Scientist: What is the target, and where does the binder sit?

Colleague: It is cell wall / vacuolar inhibitor of fructosidase 2 from Arabidopsis thaliana. An 87-residue minibinder lies across its helices. All structures and outcomes here are computed, with no experimental confirmation.

Scientist: The target sequence is: KSNTTTIIESTCKTTNYYKFCVSALKSDPRSPTADTKGLASIMVGVGMTNATSTANYIAGNLSATVKDTVLKKVLQDCSEKYALAADSLRLTIQDLDDEAYDYASMHVLAAQDYPNVCRNIFRRVKGLAYPVEIRRREASLRRICGVVSGILDRLVE

The starting binder is: MDVVPGLTKENGKPKAVLNIELDEPEKVEVDASTSGDEVTVSSPDSEELNFTRKFKYLKLANPKATQEVVEKDGKKVLKIKIVMDIQ

Computed backbone of the complex, before any changes:
């Protein structure tokens, strides 16, 4: 019999997003057979999907439909930052495979910082509103990365 | 101010990097020091450049700061890169 529910709960207790962490991990079909490293990899995958989806959303749904050249440029720059966040999370997967948890922690931190760069690009343009949907996606990715960081803390200890 | 950590390689050996970008039109005095897994950046010329960043589980040493003023969209921006040994 699997103890995956108990492992998920104990793993998620080290994060600041317990309910989200448990819900996300329980919804993945790989979790029943995953150890703590596997659970970290699953959460990194959730983050990669979120970041990639956000980059595509900004480029395809926002930038491509906007006529204002200043806003279009800002949106293109933001899309690029989310692509960089996704790439940092891809590197996190490699770090986990190599059991290089210190490098993994740094790459997750970088993935959290790229959304901040996007927000700052908007702040630097006077009178430009930060779109609500980008703000929601920023918060979602931050939460995911926070969970990953919490799981990494467990792996290092 | 934008602060993003990263890795770079020197002779096949990874180094920790802190990439900083801020709205300063010219170079400023920047000091960097490390203690365990933390790097502290300070400057008498910019209040934003007084912070500590943690590279969890890495042991950092020998920080070296470089600066470059670049032009982005008609505006001058200061880029600071702090490269550190991982011990």
């Amino acid at each position: 019999k699997s103890n995956t529910t108990t492992i998920i709960e104990s793993t998620c207790k080290t994060t600041n997003y317990y309910k989200f962490c448990v819900s996300a991990l329980k919804s993945d079909p790989r979790s029943p057979t995953a150890d703590t490293k596997g659970l970290a990899s699953i959460m990194v995958g959730v983050g990669m999907t979120n970041a990639t989806s956000t980059a595509n959303y900004i480029a395809g749904n926002l930038s491509a439909t906007v006529k204002d050249t200043v806003l279009k440029k800002v949106l293109q720059d933001c899309s690029e930052k989310y692509a960089l966040a996704a790439d940092s999370l891809r590197l996190t997967i490699q770090d986990l495979d190599d059991e290089a948890y210190d490098y993994a922690s740094m790459h997750v931190l970088a993935a959290q910082d790229y959304p901040n760069v996007c927000r700052n690009i908007f702040r630097r343009v006077k009178g430009l509103a930060y779109p609500v949907e980008i703000r929601r996606r920023e918060a979602s990715l931050r939460r995911i990365c926070g969970v990953v960081s919490g799981i990494l803390d467990r792996l290092v200890e | 101010m934008d602060v993003v950590p990263g890795l770079t390689k020197e002779n096949g050996k990874p180094k920790a990097v802190l990439n900083i970008e801020l709205d300063e039109p010219e170079k400023v005095e920047v000091d960097a020091s490390t203690s365990g897994d933390e790097v502290t950046v300070s400057s008498p010329d910019s209040e934003e450049l007084n912070f500590t960043r943690k590279f969890k589980y890495l042991k950092l040493a020998n920080p070296k700061a470089t600066q470059e003023v670049v032009e982005k969209d008609g505006k001058k921006v200061l880029k600071i890169k702090i490269v550190m040994d991982i011990q």

Binder P14, in strand 2, rests against target Y103. How would you describe the impact of P14I on binding?

Colleague: Slightly positive, by prediction, so it carries forward. Isoleucine keeps that contact, perhaps fitting the ring better, and binder L58 gains target M106.

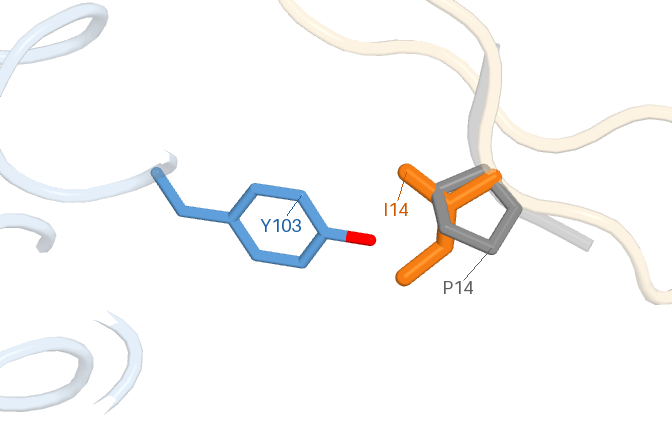
P14I beside target Y103, with the old side chain gray, the new one orange and target residues blue. Each close-up shows one of several predicted models, with close polar atoms joined by dashes; the text follows the consensus of the predictions, so the two can differ.

Scientist: Binder L7, in strand 1, touches target Y103, M106 and H107. If built, would L7Y beat the best design so far?

Colleague: Probably not; it is predicted to fall far short. No reliable pose emerges, suggesting tyrosine is too bulky or polar here.

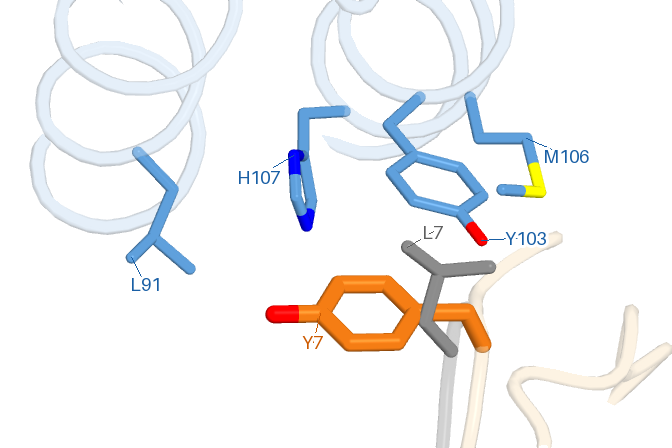
L7Y with target L91, Y103, M106 and H107.

Scientist: Binder loop residue Y57 meets target D102 and V156 and hydrogen-bonds to D153. Would Y57L hurt how it sticks?

Colleague: Yes, it's predicted to hurt badly, leaving the placement uncertain. Leucine lacks both the ring and the hydroxyl, and either could matter.

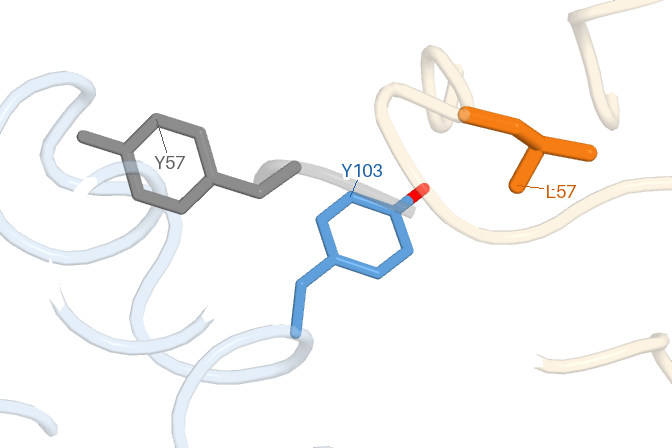
Y57L with target Y103, the old binder laid onto the new pose.

Scientist: Next door, binder K56 forms a salt bridge with target D153. What impact would K56F have?

Colleague: Strongly negative, in the prediction. The binder finds no convincing position, plausibly because phenylalanine cannot pair with the acid.

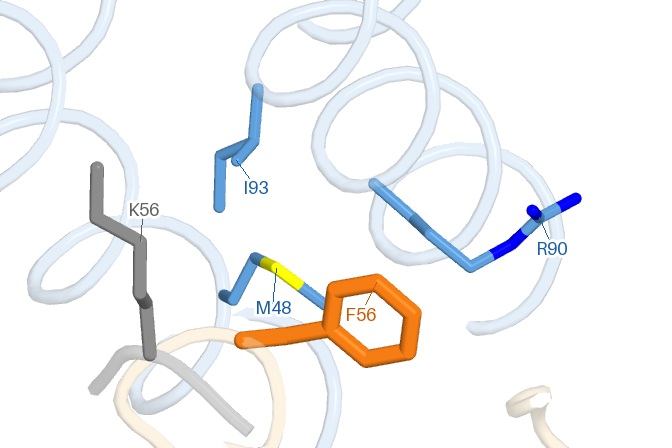
K56F with target M48, R90 and I93, the old binder overlaid on the new pose.

Scientist: Binder loop residue D73 pairs with target K73 but sits near the like-charged D77. Would D73Y beat the best design so far?

Colleague: Probably not; they're predicted to be even, so aspartate stays. Tyrosine meets target K73, V74, I121 and V125 and hydrogen-bonds to D77. Contacts lost by binder M1 and P5 may offset that.

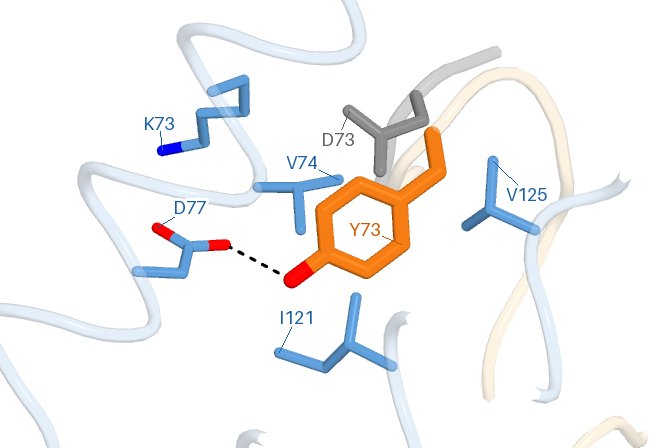
D73Y with target K73, V74, D77, I121 and V125, the old binder overlaid on the new pose.

Scientist: Binder D2, in strand 1, touches target V117, hydrogen-bonds to N120 and forms a salt bridge with R124. Would D2V hurt?

Colleague: Yes, a large loss is predicted, with no dependable pose. Valine's side chain can make neither polar interaction, which may be why.

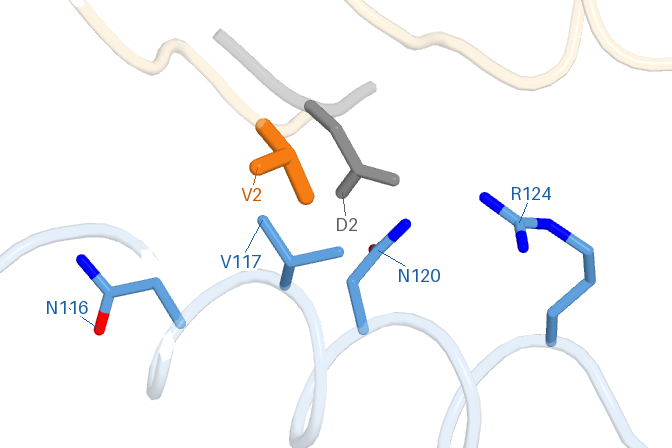
D2V with target N116, V117, N120 and R124.

Scientist: Back to binder L7, against target Y103, M106 and H107. How would L7V affect binding?

Colleague: Very negatively, as modelled. Valine reaches only M106, and binder L58 also loses target Y103. Given the tyrosine variant too, this spot seems to need leucine's size and shape.

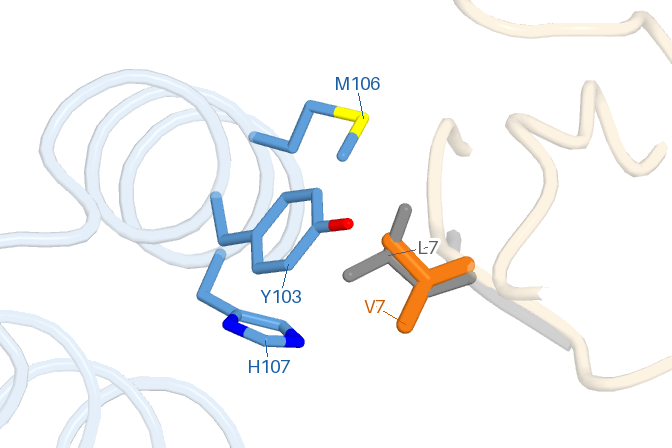
L7V with target Y103, M106 and H107.

Scientist: Binder E10, in strand 1, makes no lasting target contact. Would an E10D variant come out ahead?

Colleague: Probably not; a tie is predicted, so glutamate stays. The shorter acid doesn't engage the target either, which likely explains it.

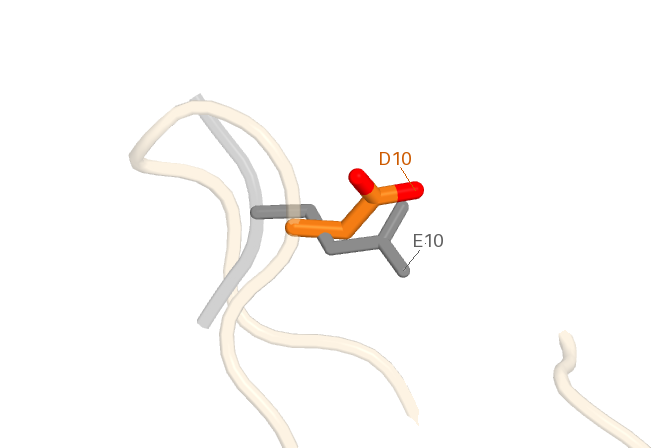
E10D, with no target residue close enough to draw.

Scientist: Binder I14 leans on target Y103. Would I14M hurt?

Colleague: Yes, slightly, by prediction. Methionine still meets Y103, but binder L58 loses target M106 and binder P5 loses target D113. The flexible side chain may support this patch less well.

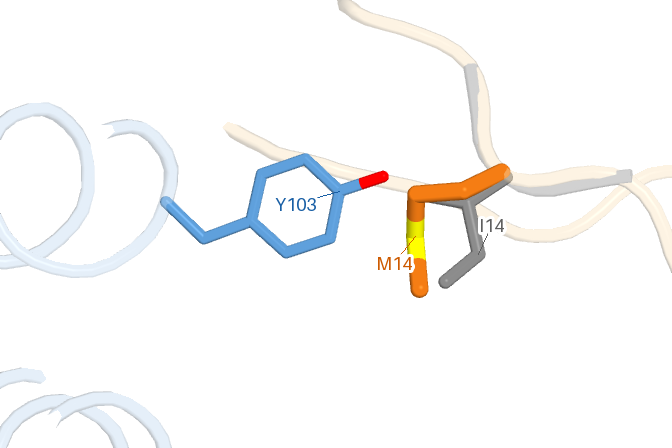
I14M beside target Y103.

Scientist: Binder P5, in strand 1, lies against target M106, L109, A110 and D113. What impact would P5N have?

Colleague: Negative, the prediction says. Asparagine's backbone hydrogen-bonds to D113, but the packing disappears. A polar side chain probably suits this largely nonpolar patch poorly.

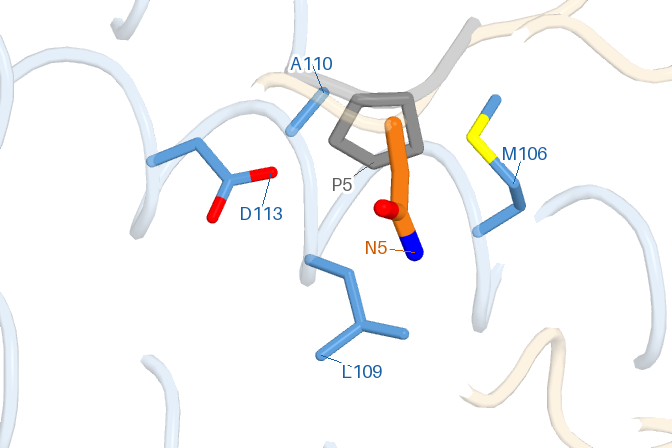
P5N with target M106, L109, A110 and D113.

Scientist: Binder K54, in strand 5, only grazes target L109. Would K54I beat the best design so far?

Colleague: Probably not; they're modelled as even, so lysine stays. Isoleucine hardly reaches L109 either, so it likely buries little surface.

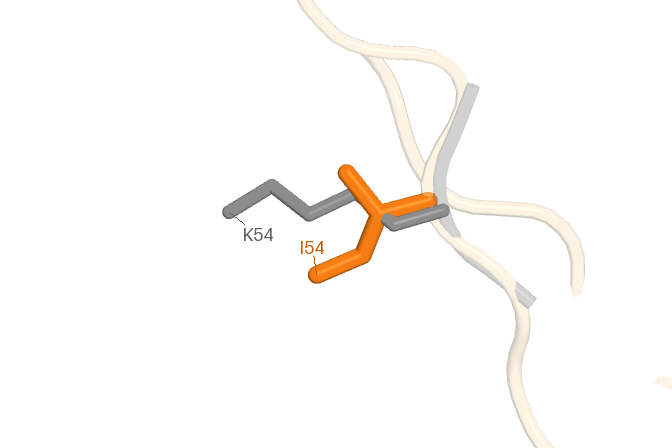
K54I, with no target residue near enough to show.

Scientist: In the same strand, binder R53 forms a salt bridge with target D113. Would R53H hurt?

Colleague: Yes, it's predicted to hurt severely, and no trustworthy pose remains. Histidine is shorter and mostly neutral, so it probably cannot keep the bridge.

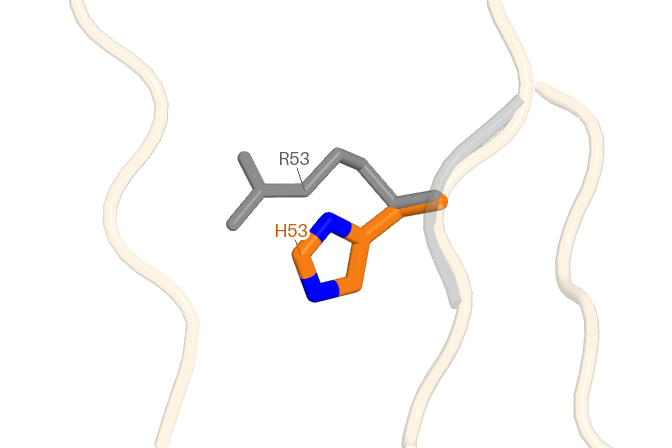
R53H, the old binder overlaid on the new pose, with no target residue close enough to draw.

Scientist: Binder P5 still contacts target M106, L109, A110 and D113. How would you describe the impact of P5V?

Colleague: Strongly positive, by prediction, so it joins P14I in the best design so far. Valine keeps M106, L109 and A110, while its backbone hydrogen-bonds to D113. Proline has no backbone NH to donate, and asparagine makes the bond but loses the packing. Valine probably wins by supplying both.

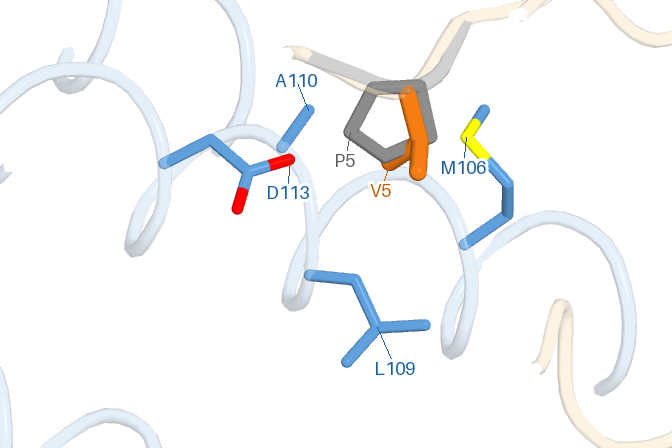
P5V with target M106, L109, A110 and D113.

Scientist: Binder D2 still engages target V117, N120 and R124. If built, would D2S beat this new design?

Colleague: Probably not; it is expected to fall slightly short. Serine keeps V117 and the N120 hydrogen bond but loses the salt bridge, suggesting the charge adds only a little.

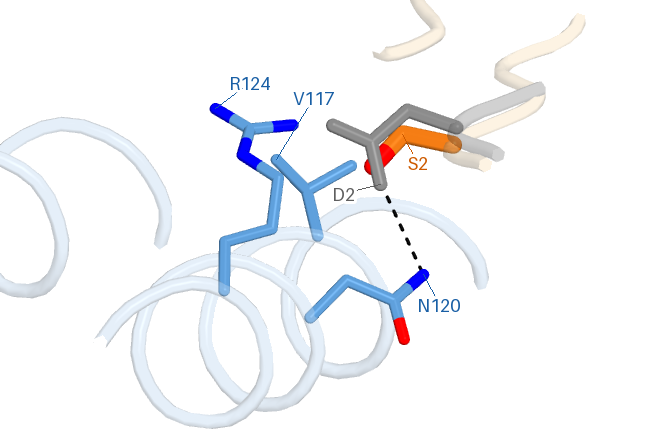
D2S with target V117, N120 and R124.

Scientist: Binder K56 pairs with target D153. Would K56Y hurt?

Colleague: Yes, predicted binding drops sharply. Tyrosine touches target L109 instead, and binder Y57 loses packing against target D102 and D153. Both aromatic mutations fare badly, so the salt bridge may hold this loop in place.

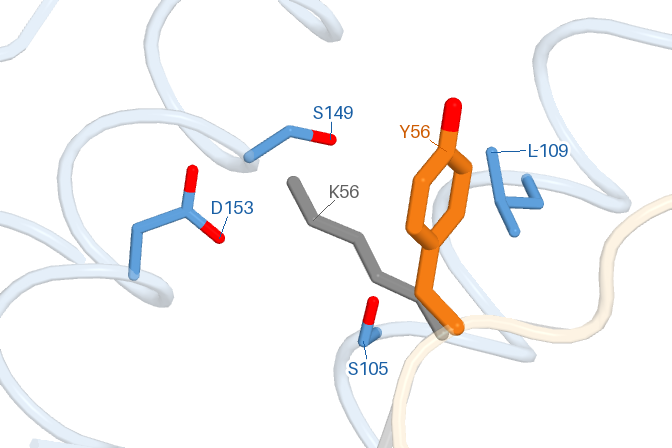
K56Y with target S105, L109, S149 and D153.

Scientist: Binder D73 remains near target D77. What impact would D73Y have with P5V present?

Colleague: Negligible, by prediction, so it is left out. Tyrosine makes the same contacts as before, and binder M1 again loses its hydrogen bond to target N120. Gains and losses may cancel.

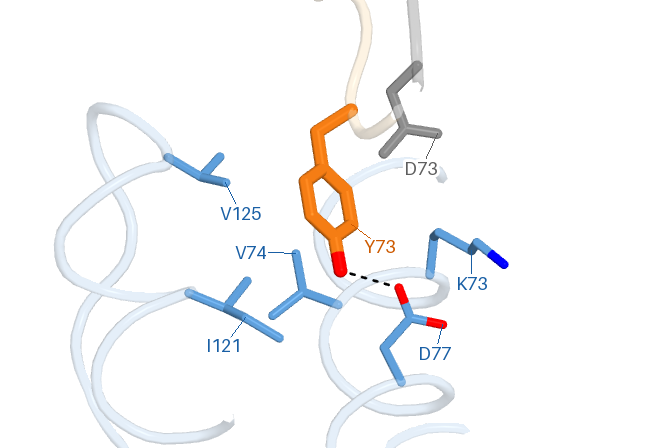
D73Y with target K73, V74, D77, I121 and V125.

Scientist: Returning to binder D2, against target V117, N120 and R124, would D2Y beat the best design so far?

Colleague: Probably not; it is predicted to fall short. Tyrosine touches all three plus target I121 and makes hydrogen bonds, but the salt bridge goes, and binder L7 loses target M106. Since serine costs less, bulk may be displacing the strand.

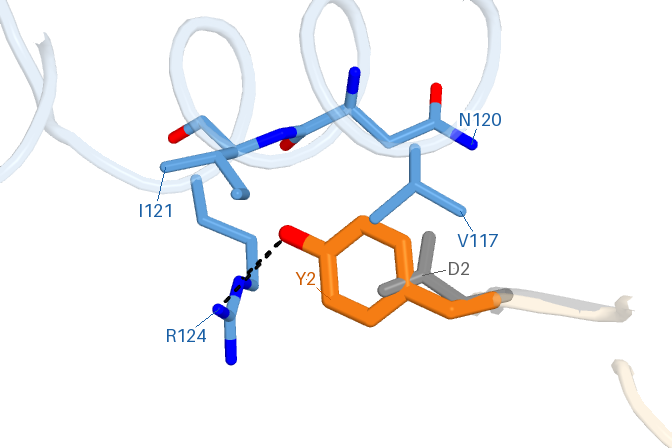
D2Y with target V117, N120, I121 and R124.

Scientist: Binder loop residue D23 just brushes target R124. Would D23Q hurt?

Colleague: No, it's actually predicted to help slightly, and it carries forward. Glutamine settles against R124, probably thanks to its longer reach.

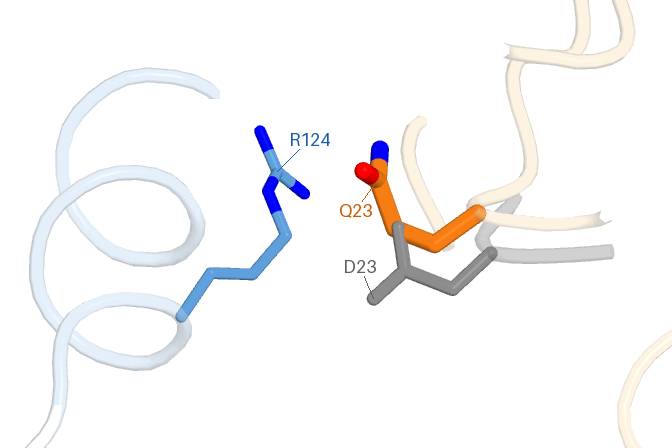
D23Q beside target R124.

Scientist: Binder I14 touches target Y103. What impact would the reversal, I14P, have?

Colleague: Negligible, as modelled, so isoleucine stays. Proline also meets Y103, and the contacts don't explain why isoleucine's earlier edge vanishes.

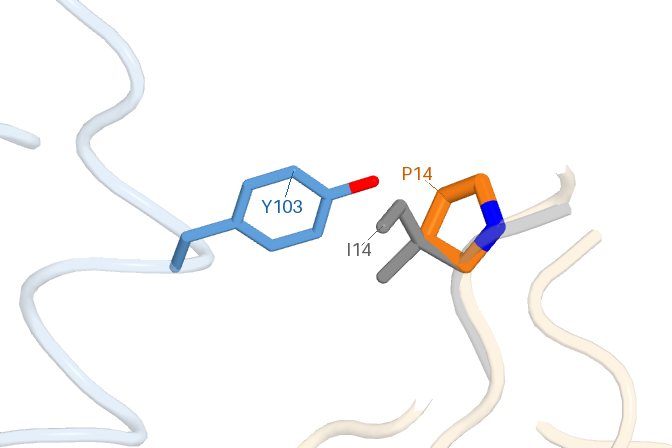
I14P beside target Y103.

Scientist: Which design is best overall?

Colleague: The P5V/P14I/D23Q variant, predicted to bind far better than the start, with a confidently modelled interface. Its sequence is: MDVVVGLTKENGKIKAVLNIELQEPEKVEVDASTSGDEVTVSSPDSEELNFTRKFKYLKLANPKATQEVVEKDGKKVLKIKIVMDIQ

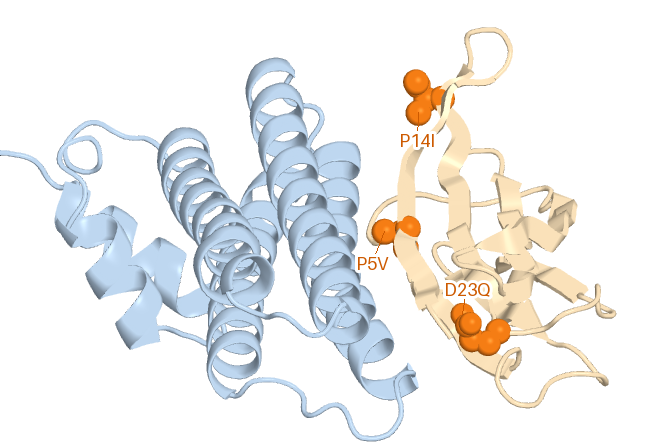
The final complex, target pale blue and binder pale orange, with the side chains changed by P5V/P14I/D23Q as orange spheres.

Scientist: What does this target want from a binder?

Colleague: The predictions favor well-fitted nonpolar side chains against target Y103, M106, L109 and A110. That means valine at binder position 5, with its backbone free to bond to target D113, and leucine at binder position 7. Around these, they favor binder R53 pairing with target D113, and binder K56 and Y57 engaging target D153. Binder position 2 does best with a small polar residue, preferably aspartate, facing target N120 and R124. Binder Q23 adds a little, and position 14 accepts isoleucine or proline.

They argue against replacing the binder's charges at 53 and 56 or its tyrosine at 57, resizing position 7, putting a polar side chain at 5, or making position 2 nonpolar or bulky. Extra contacts alone, like those of binder Y73, bring no predicted gain.